# Editing an antibody Fv against integration host factor subunit alpha

The target is integration host factor subunit alpha from Thermodesulfobacteriaceae.

Target sequence: MGKLTRKEILRELHERTGLSQRMLSQIVETLLEEMKKAFDLSEEIKISGFGTFIPVYTRPRQGRNLKTGERVAIPSFKKVLFHLSPTLRAELHNEKGK

Starting Fv, numbered sequentially along each chain: VH: EVKLVESGGGLVKPGGSLKLSCTASGIDIEIALMSWVRQIPEKRLEWVASIQYGDITFYPDSVKGRFTISRDNVRNILYLQMSSLRSEDTALYYCARSRRLDYWGQGTLVTVSS VL: DIVMTQAAFSNPVTLGTSASISCRSTKSLVNSNGHTELYWYLQKPGQSPQLLIYQASNRASGVPDRFSSSGSGTDFTLRISRVEAEDVGVYYCAQMLEIAVTFGGGTKLEIK

Computed backbone of the complex, before any changes:
């Protein structure tokens, strides 16, 4: 208990829709695969009313080898940022469009 | 539909400066990974700059310190400020969306000659 | 930098037959997700480059199925079946494994 997992999401979807777990698992897997393809291509994913996933590259930087103390180059790598939609942000801040 | 239109090319003497523009529509250049790519006629294409969300920029060593990519997010215009120009910078300069490089403008010609 | 190598000219082909264009990289282009970051472009005379193939094997929108790509992590082949006159131009491969993009020197398709 304490976190929402893929298994629990599928169970809730089954209970709310009546669709089989097998079908729902295929739908969710397809959705995730399409999102992974977009991230590989550094394409943003906008889900209206929810948020935007933005792939970015980090800057290269210098670090240190903790064992030897020597400086090492830390290369650029890709990460994904997530920004809430204005609607969802307002809901979370209890600003309910009053 | 995505449309990219480059402008600002011309003839410049070595050591001079030039600023290229790329007017974009159908794409949000604040969020997209945008690039400049150049082509010397009958020679290979060369990537020269990229900018991404958060104004993080990347350059190859051949232009680092001489070229600056920037943008105006309100007007949706991408820029390339070029300085200390050399004859080897003579090329047709394209702006492109850089992930798949699937949208290209028609290019603007920069000629560096004495 | 990852170097991309292409021959400057293809073997000449007769219209309606197949052509093959090779590209080689100095480093494996397989990313951490298992996808291969190899891209193919066609530049027709007087035009900007246009995307043909992305991530080694996927045809870009509107590209005919007579274009296909195959290869391993460092050696790649673009195949054009039933070559048409409109296929004339220079074919470039590119790698996008990292933020820095590098292109091959281009291969000019020659028709007999």
């Amino acid at each position: 208990m304490g976190k929402l997992t893929r298994k629990e999401i599928l169970r809730e979807l089954h209970e709310r829709t009546g669709l089989s777990q097998r079908m729902l698992s295929q739908i969710v897997e397809t959705l995730l695969e399409e999102m992974k393809k977009a991230f590989d291509l550094s394409e943003e994913i906008k889900i209206s009313g929810f948020g935007t996933f933005i792939p970015v590259y980090t800057r290269p930087r210098q670090g240190r080898n903790l064992k030897t103390g020597e400086r090492v180059a830390i290369p650029s790598f890709k990460k994904v940022l997530f920004h809430l939609s204005p609607t969802l942000r307002a809901e979370l801040h209890n600003e309910k469009g009053k | 539909e995505v449309k990219l239109v480059e402008s600002g090319g011309g003839l410049v003497k070595p050591g001079g400066s030039l600023k290229l523009s790329c007017t974009a529509s159908g794409i949000d250049i604040e969020i997209a990974l945008m690039s400049w790519v150049r082509q010397i006629p009958e020679k290979r294409l060369e990537w020269v700059a990229s900018i991404q969300y958060g104004d993080i920029t990347f350059y190859p060593d051949s232009v680092k310190g001489r070229f600056t990519i920037s943008r105006d997010n309100v007007r949706n215009i991408l820029y390339l400020q070029m300085s200390s120009l050399r004859s080897e910078d003579t090329a047709l300069y394209y702006c492109a969306r850089s992930r798949r490089l699937d949208y290209w403008g028609q290019g603007t010609l920069v000629t560096v000659s004495s | 930098d990852i170097v991309m190598t292409q021959a400057a000219f293809s073997n000449p082909v007769t219209l309606g037959t197949s052509a093959s264009i090779s590209c080689r990289s100095t480093k494996s282009l397989v990313n951490s997700n298992g996808h291969t970051e190899l891209y193919w472009y066609l530049q027709k005379p007087g035009q900007s480059p246009q995307l043909l193939i992305y991530q080694a094997s996927n045809r870009a929108s509107g590209v005919p199925d007579r274009f296909s790509s195959s290869g391993s992590g460092t050696d790649f082949t673009l195949r054009i079946s039933r070559v048409e006159a409109e296929d004339v131009g220079v074919y470039y491969c590119a790698q996008m494994l990292e933020i820095a993009v590098t292109f091959g020197g281009g291969t000019k398709l020659e028709i007999k």

However plausible they look, the structures and binding effects described here are predictions, not measurements.

## Round 1: Heavy I56L

Heavy I56L, in CDR-H2, leaves predicted affinity about where it was. Ile56 rests against the target's Arg59, and leucine does the same. Elsewhere, the target's Tyr57 loses its contact with heavy Phe58 but gains a hydrogen bond from heavy Arg99. The two similar hydrophobic side chains seem interchangeable here, and the starting design remains the template for the next edit.

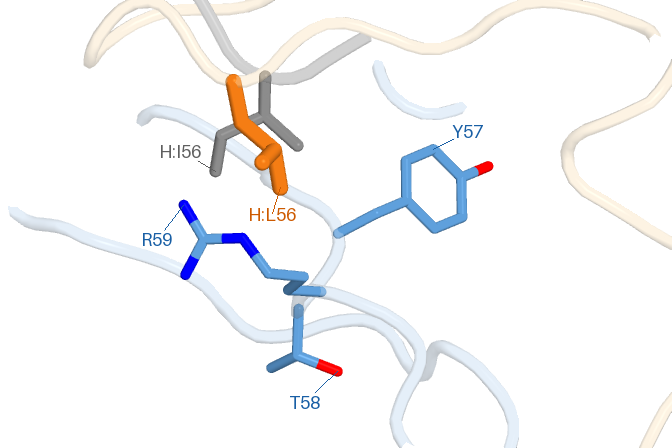
Heavy I56L beside target Tyr57, Thr58 and Arg59, with the old side chain in gray, the new one in orange and target residues in blue. Dashes in these pictures mark polar contacts in a single prediction; the text follows the consensus of the predictions, so the two can differ.

## Round 2: Heavy R99Y

Heavy R99Y, in CDR-H3, makes a poorer predicted binder. Arg99 lies against the target's Leu41 and Ser42, where a helix gives way to a loop. The tyrosine variant cannot be placed reliably, so its contacts are unknown. A rigid ring may fit this spot less easily than a flexible chain.

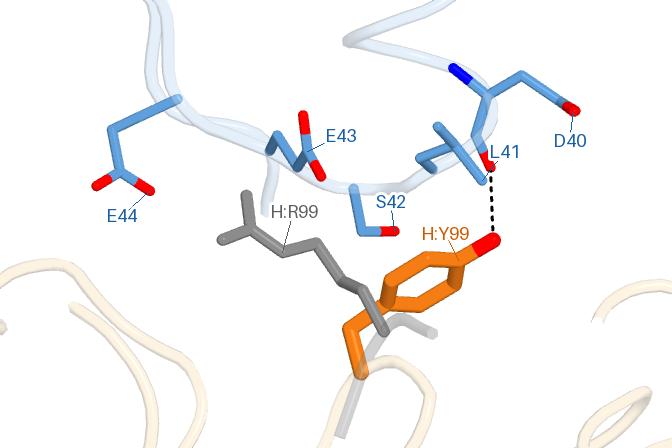
Heavy R99Y with the target stretch from Asp40 to Glu44.

## Round 3: Light N58K

With light N58K, in CDR-L2, the design ranks about the same. Neither asparagine nor lysine keeps any consistent contact with the target, which probably explains why the added charge matters little. Other contacts shift, away from target Asp40 and Leu41 and toward Tyr57 and Ser76, with no net benefit. The template is unchanged.

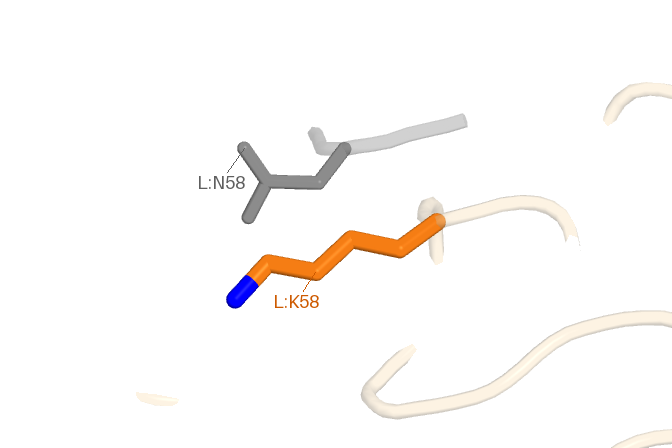
Light N58K, with no target residue near enough to draw.

## Round 4: Heavy Y53I

Heavy Y53I, in CDR-H2, is a predicted loss. Tyr53 sits on the target's strand residues Ile54, Leu81 and His83, and hydrogen-bonds to that histidine. The variant's binding geometry is uncertain. Isoleucine keeps the hydrophobic character but gives up the broad ring and the hydroxyl, either of which could matter.

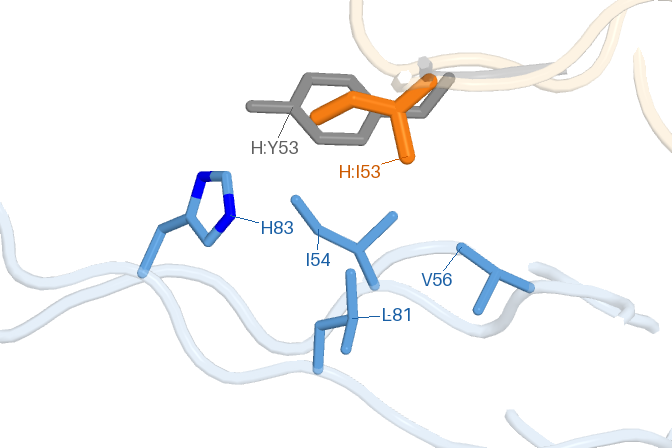
Heavy Y53I among target Ile54, Val56, Leu81 and His83.

## Round 5: Heavy Q52W

Predicted affinity is far lower with heavy Q52W. In CDR-H2, Gln52 fits against the target's Val56 and Tyr57 and hydrogen-bonds to the backbone of Tyr57. No dependable arrangement emerges for tryptophan. A bond to the backbone demands precise placement, and the bulky indole probably cannot reproduce it in the space available.

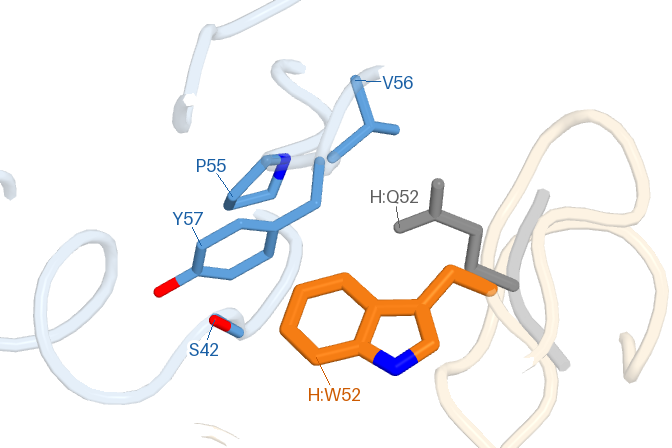
Heavy Q52W near target Ser42, Pro55, Val56 and Tyr57.

## Round 6: Heavy R97I

The design carrying heavy R97I ranks lower. Arg97, at the base of CDR-H3, only grazes the target's Glu43, and the variant's position is unresolved, so direct contacts explain little. Removing a positive charge near an acidic loop may be costly, or the arginine may help shape CDR-H3.

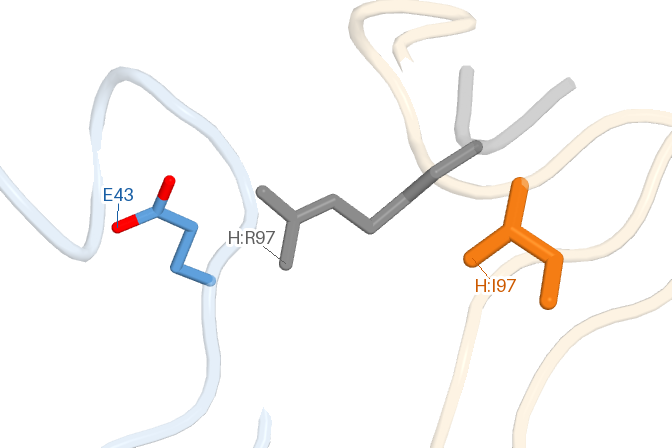
Heavy R97I and target Glu43.

## Round 7: Heavy Y53L

Heavy Y53L lowers predicted affinity. Like isoleucine, leucine yields no trustworthy model of the complex, and its side chain cannot replace tyrosine's hydrogen bond to target His83. With both aliphatic replacements falling short, hydrophobicity alone seems insufficient for the patch around target Ile54 and Leu81.

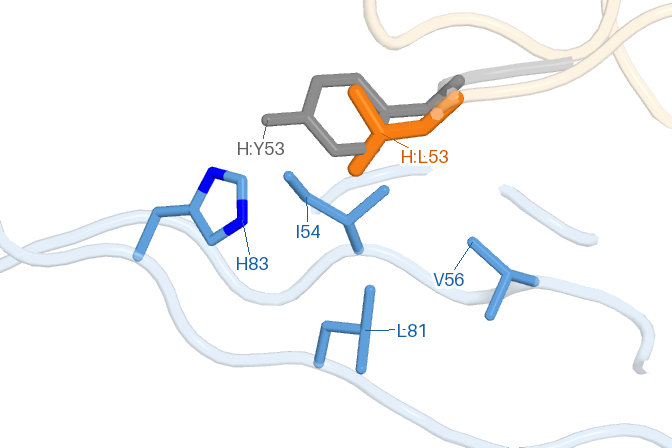
Heavy Y53L with target Ile54, Val56, Leu81 and His83.

## Round 8: Heavy R99D

Heavy R99D brings a large predicted loss. Arginine's contacts with target Leu41 and Ser42 lie within a stretch that also holds Asp40, Glu43 and Glu44. Where aspartate would settle is unclear, but repulsion from these acids is a reasonable explanation for why it fares even worse than tyrosine.

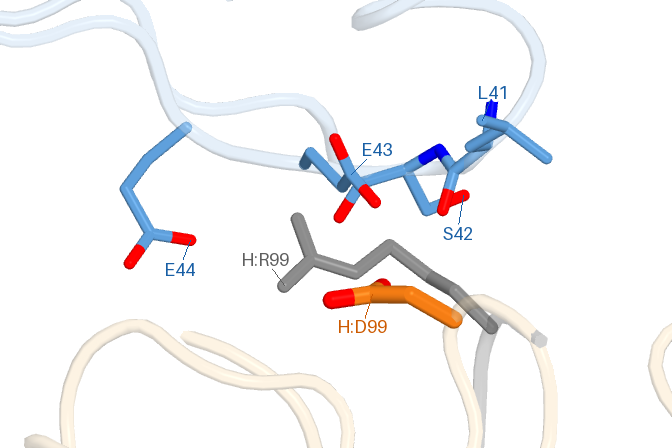
Heavy R99D, overlaid on the template's pose, with target Leu41, Ser42, Glu43 and Glu44.

## Round 9: Heavy I56D

Heavy I56D makes little difference to the ranking. An aspartate might be expected to pair with the target's Arg59, which Ile56 leans on, but it only brushes Arg59 and Tyr57 and forms no salt bridge. Light-chain contacts around target Asp40 also rearrange. The position looks tolerant, and the template keeps its isoleucine.

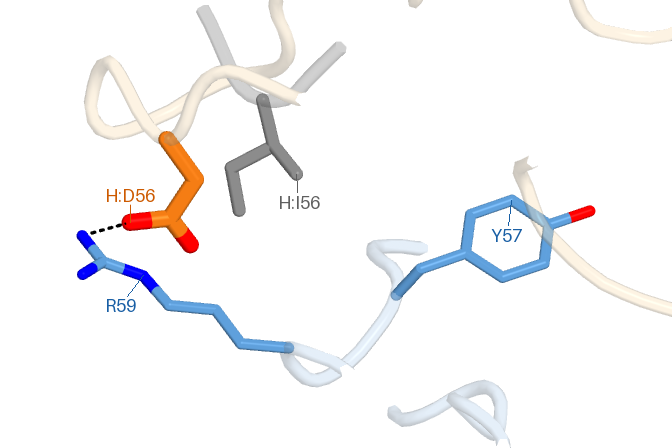
Heavy I56D near target Tyr57 and Arg59.

## Round 10: Heavy R99S + R100V

Predicted affinity holds roughly steady with heavy R99S + R100V in CDR-H3. Ser99 still touches target Ser42 but no longer Leu41. Val100 stays against Leu41 while giving up arginine's salt bridge to target Glu43.

Neither arginine appears indispensable when both become small and neutral, although one edit could be offsetting the other. This suggests that bulk and negative charge were the earlier problems at heavy position 99. The starting design is still the template.

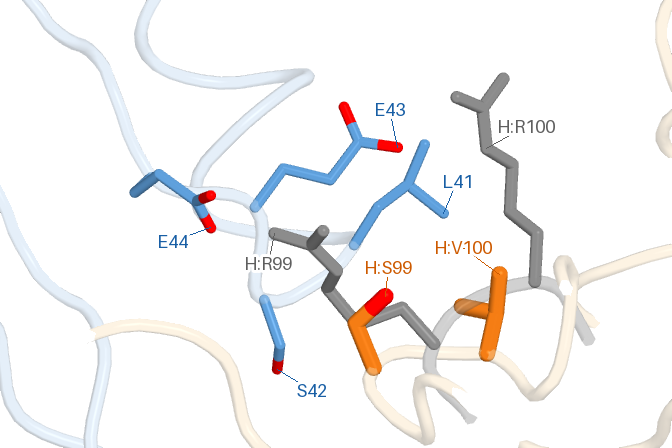
Heavy R99S + R100V alongside target Leu41, Ser42, Glu43 and Glu44.

## Round 11: Heavy L33M

Heavy L33M, in CDR-H1, makes a better predicted binder and becomes the template. Leu33 touches target Ser42 and Tyr57, whereas methionine touches only Tyr57. Heavy Arg99 also comes against Tyr57, while both it and light Tyr39 lose contact with target Leu41. These exchanges do not clearly explain the gain, though the flexible, unbranched methionine may settle more comfortably against the aromatic ring.

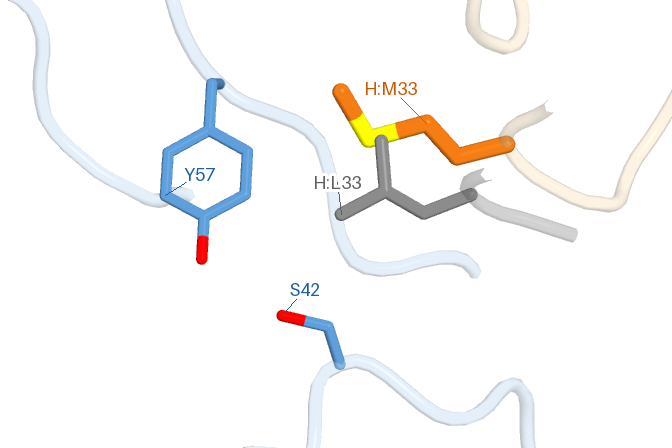
Heavy L33M with target Ser42 and Tyr57.

## Round 12: Light H35N

The modelled interface improves with light H35N, in CDR-L1, and the edit is carried forward. His35 both presses against the target's Asp40 and hydrogen-bonds to it. Asparagine keeps the bond without the packing. No new contact accounts for the result, but a smaller amide might serve the carboxylate with less crowding.

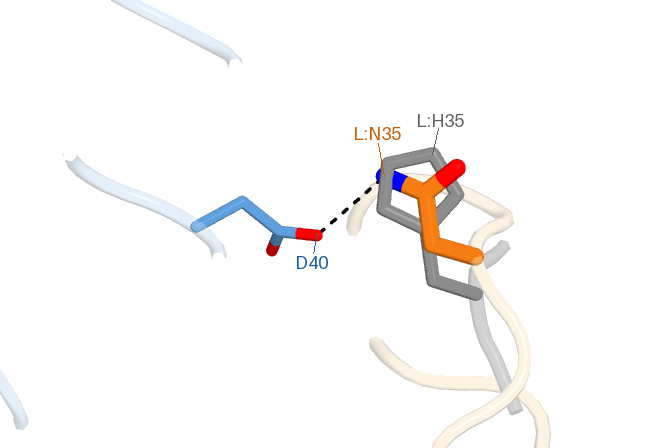
Light H35N beside target Asp40.

## Round 13: Heavy A32T + L101K

Heavy A32T + L101K is a predicted gain, and both edits join the template. In CDR-H1, Ala32 hardly reaches the target's Glu44, while threonine hydrogen-bonds to it. In CDR-H3, Leu101 has no stable target contact, while lysine lies against Glu43, bringing positive charge to the acidic loop without a salt bridge.

Nearby, heavy Arg97 forms a salt bridge with target Glu44. Heavy Arg99 trades target Ser42 for Leu41 and hydrogen-bonds to Tyr57. A better polar match to the glutamates is a plausible cause, but neither edit can be credited separately.

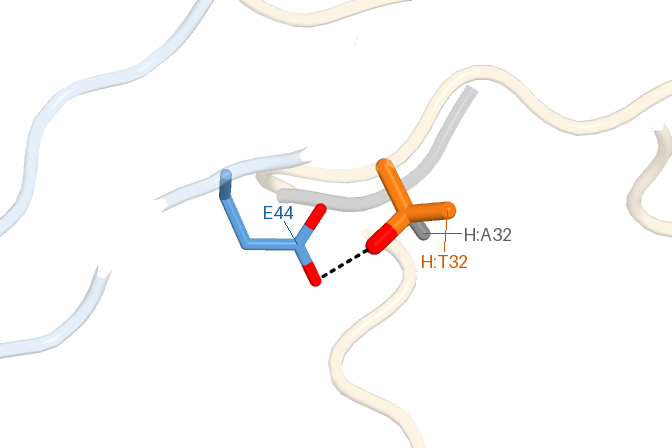
Heavy A32T and target Glu44.

## Round 14: Heavy R100W

With heavy R100W, the modelled interface deteriorates. Arg100 contacts target Leu41 and forms a salt bridge with Glu43. Tryptophan still touches Glu43 and hydrogen-bonds to it, but the charge pairing disappears, and heavy positions 99 and 100 both let go of Leu41.

Valine also lacked the salt bridge, yet it kept Leu41 and was tolerated alongside Ser99 in an earlier template. Bulk or lost packing may therefore matter as much as charge. Arg100 stays.

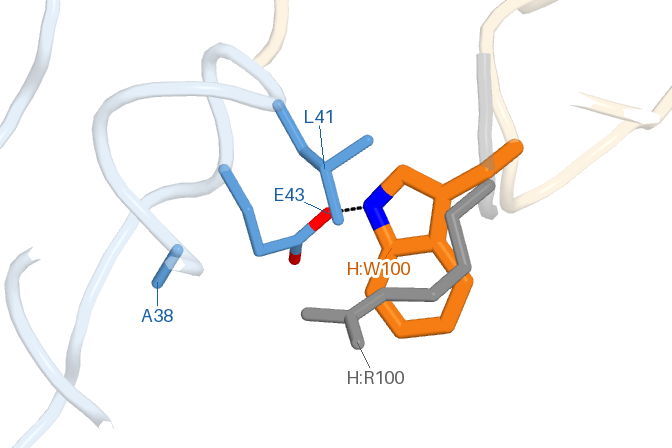
Heavy R100W near target Ala38, Leu41 and Glu43.

## Round 15: Light N33L

Light N33L, in CDR-L1, ranks about level with the template and is not adopted. Asparagine's hydrogen bond to target Asp40 gives way to simple packing by leucine. Neighbouring light-chain residues, including Asn31 and Asn35, still bond to Asp40, which may make this bond expendable.

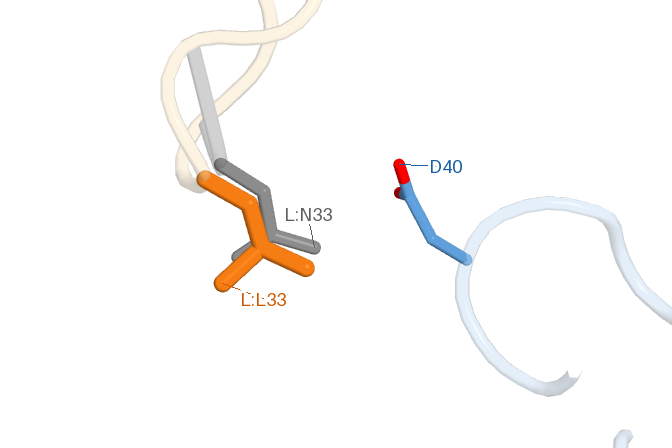
Light N33L beside target Asp40.

## The final design

The best design is the template from round 13, carrying heavy A32T + L33M + L101K and light H35N. It ranks far higher than the start, and its interface is predicted with moderate confidence.

Final Fv: VH: EVKLVESGGGLVKPGGSLKLSCTASGIDIEITMMSWVRQIPEKRLEWVASIQYGDITFYPDSVKGRFTISRDNVRNILYLQMSSLRSEDTALYYCARSRRKDYWGQGTLVTVSS VL: DIVMTQAAFSNPVTLGTSASISCRSTKSLVNSNGNTELYWYLQKPGQSPQLLIYQASNRASGVPDRFSSSGSGTDFTLRISRVEAEDVGVYYCAQMLEIAVTFGGGTKLEIK

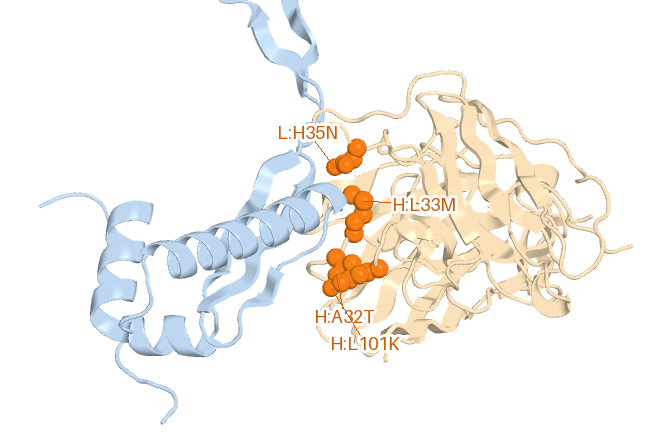
The final complex, with the target in pale blue, the binder in pale orange and side chains that differ from the start as orange spheres.

## What this target wants from a binder

Along the target's strands, the predictions favor tyrosine at heavy 53 for Ile54, Leu81 and His83, glutamine at heavy 52 for the Tyr57 backbone, and methionine at heavy 33 against Tyr57.

Around target Glu43 and Glu44, they favor hydrogen-bond donors and positive charge: heavy Arg97, with Thr32 and Lys101 as a pair. Heavy Arg99 and Arg100 cover target Leu41, though smaller neutral residues were tolerated together there. Target Asp40 is best served by compact amides, notably light Asn35.

The edits to avoid, by these predictions, are aliphatic replacements at heavy 53 or 97, large aromatics at heavy 52, 99 or 100, and negative charge at heavy 99. Heavy 56, light 33 and light 58 accept the substitutions tried with little predicted effect.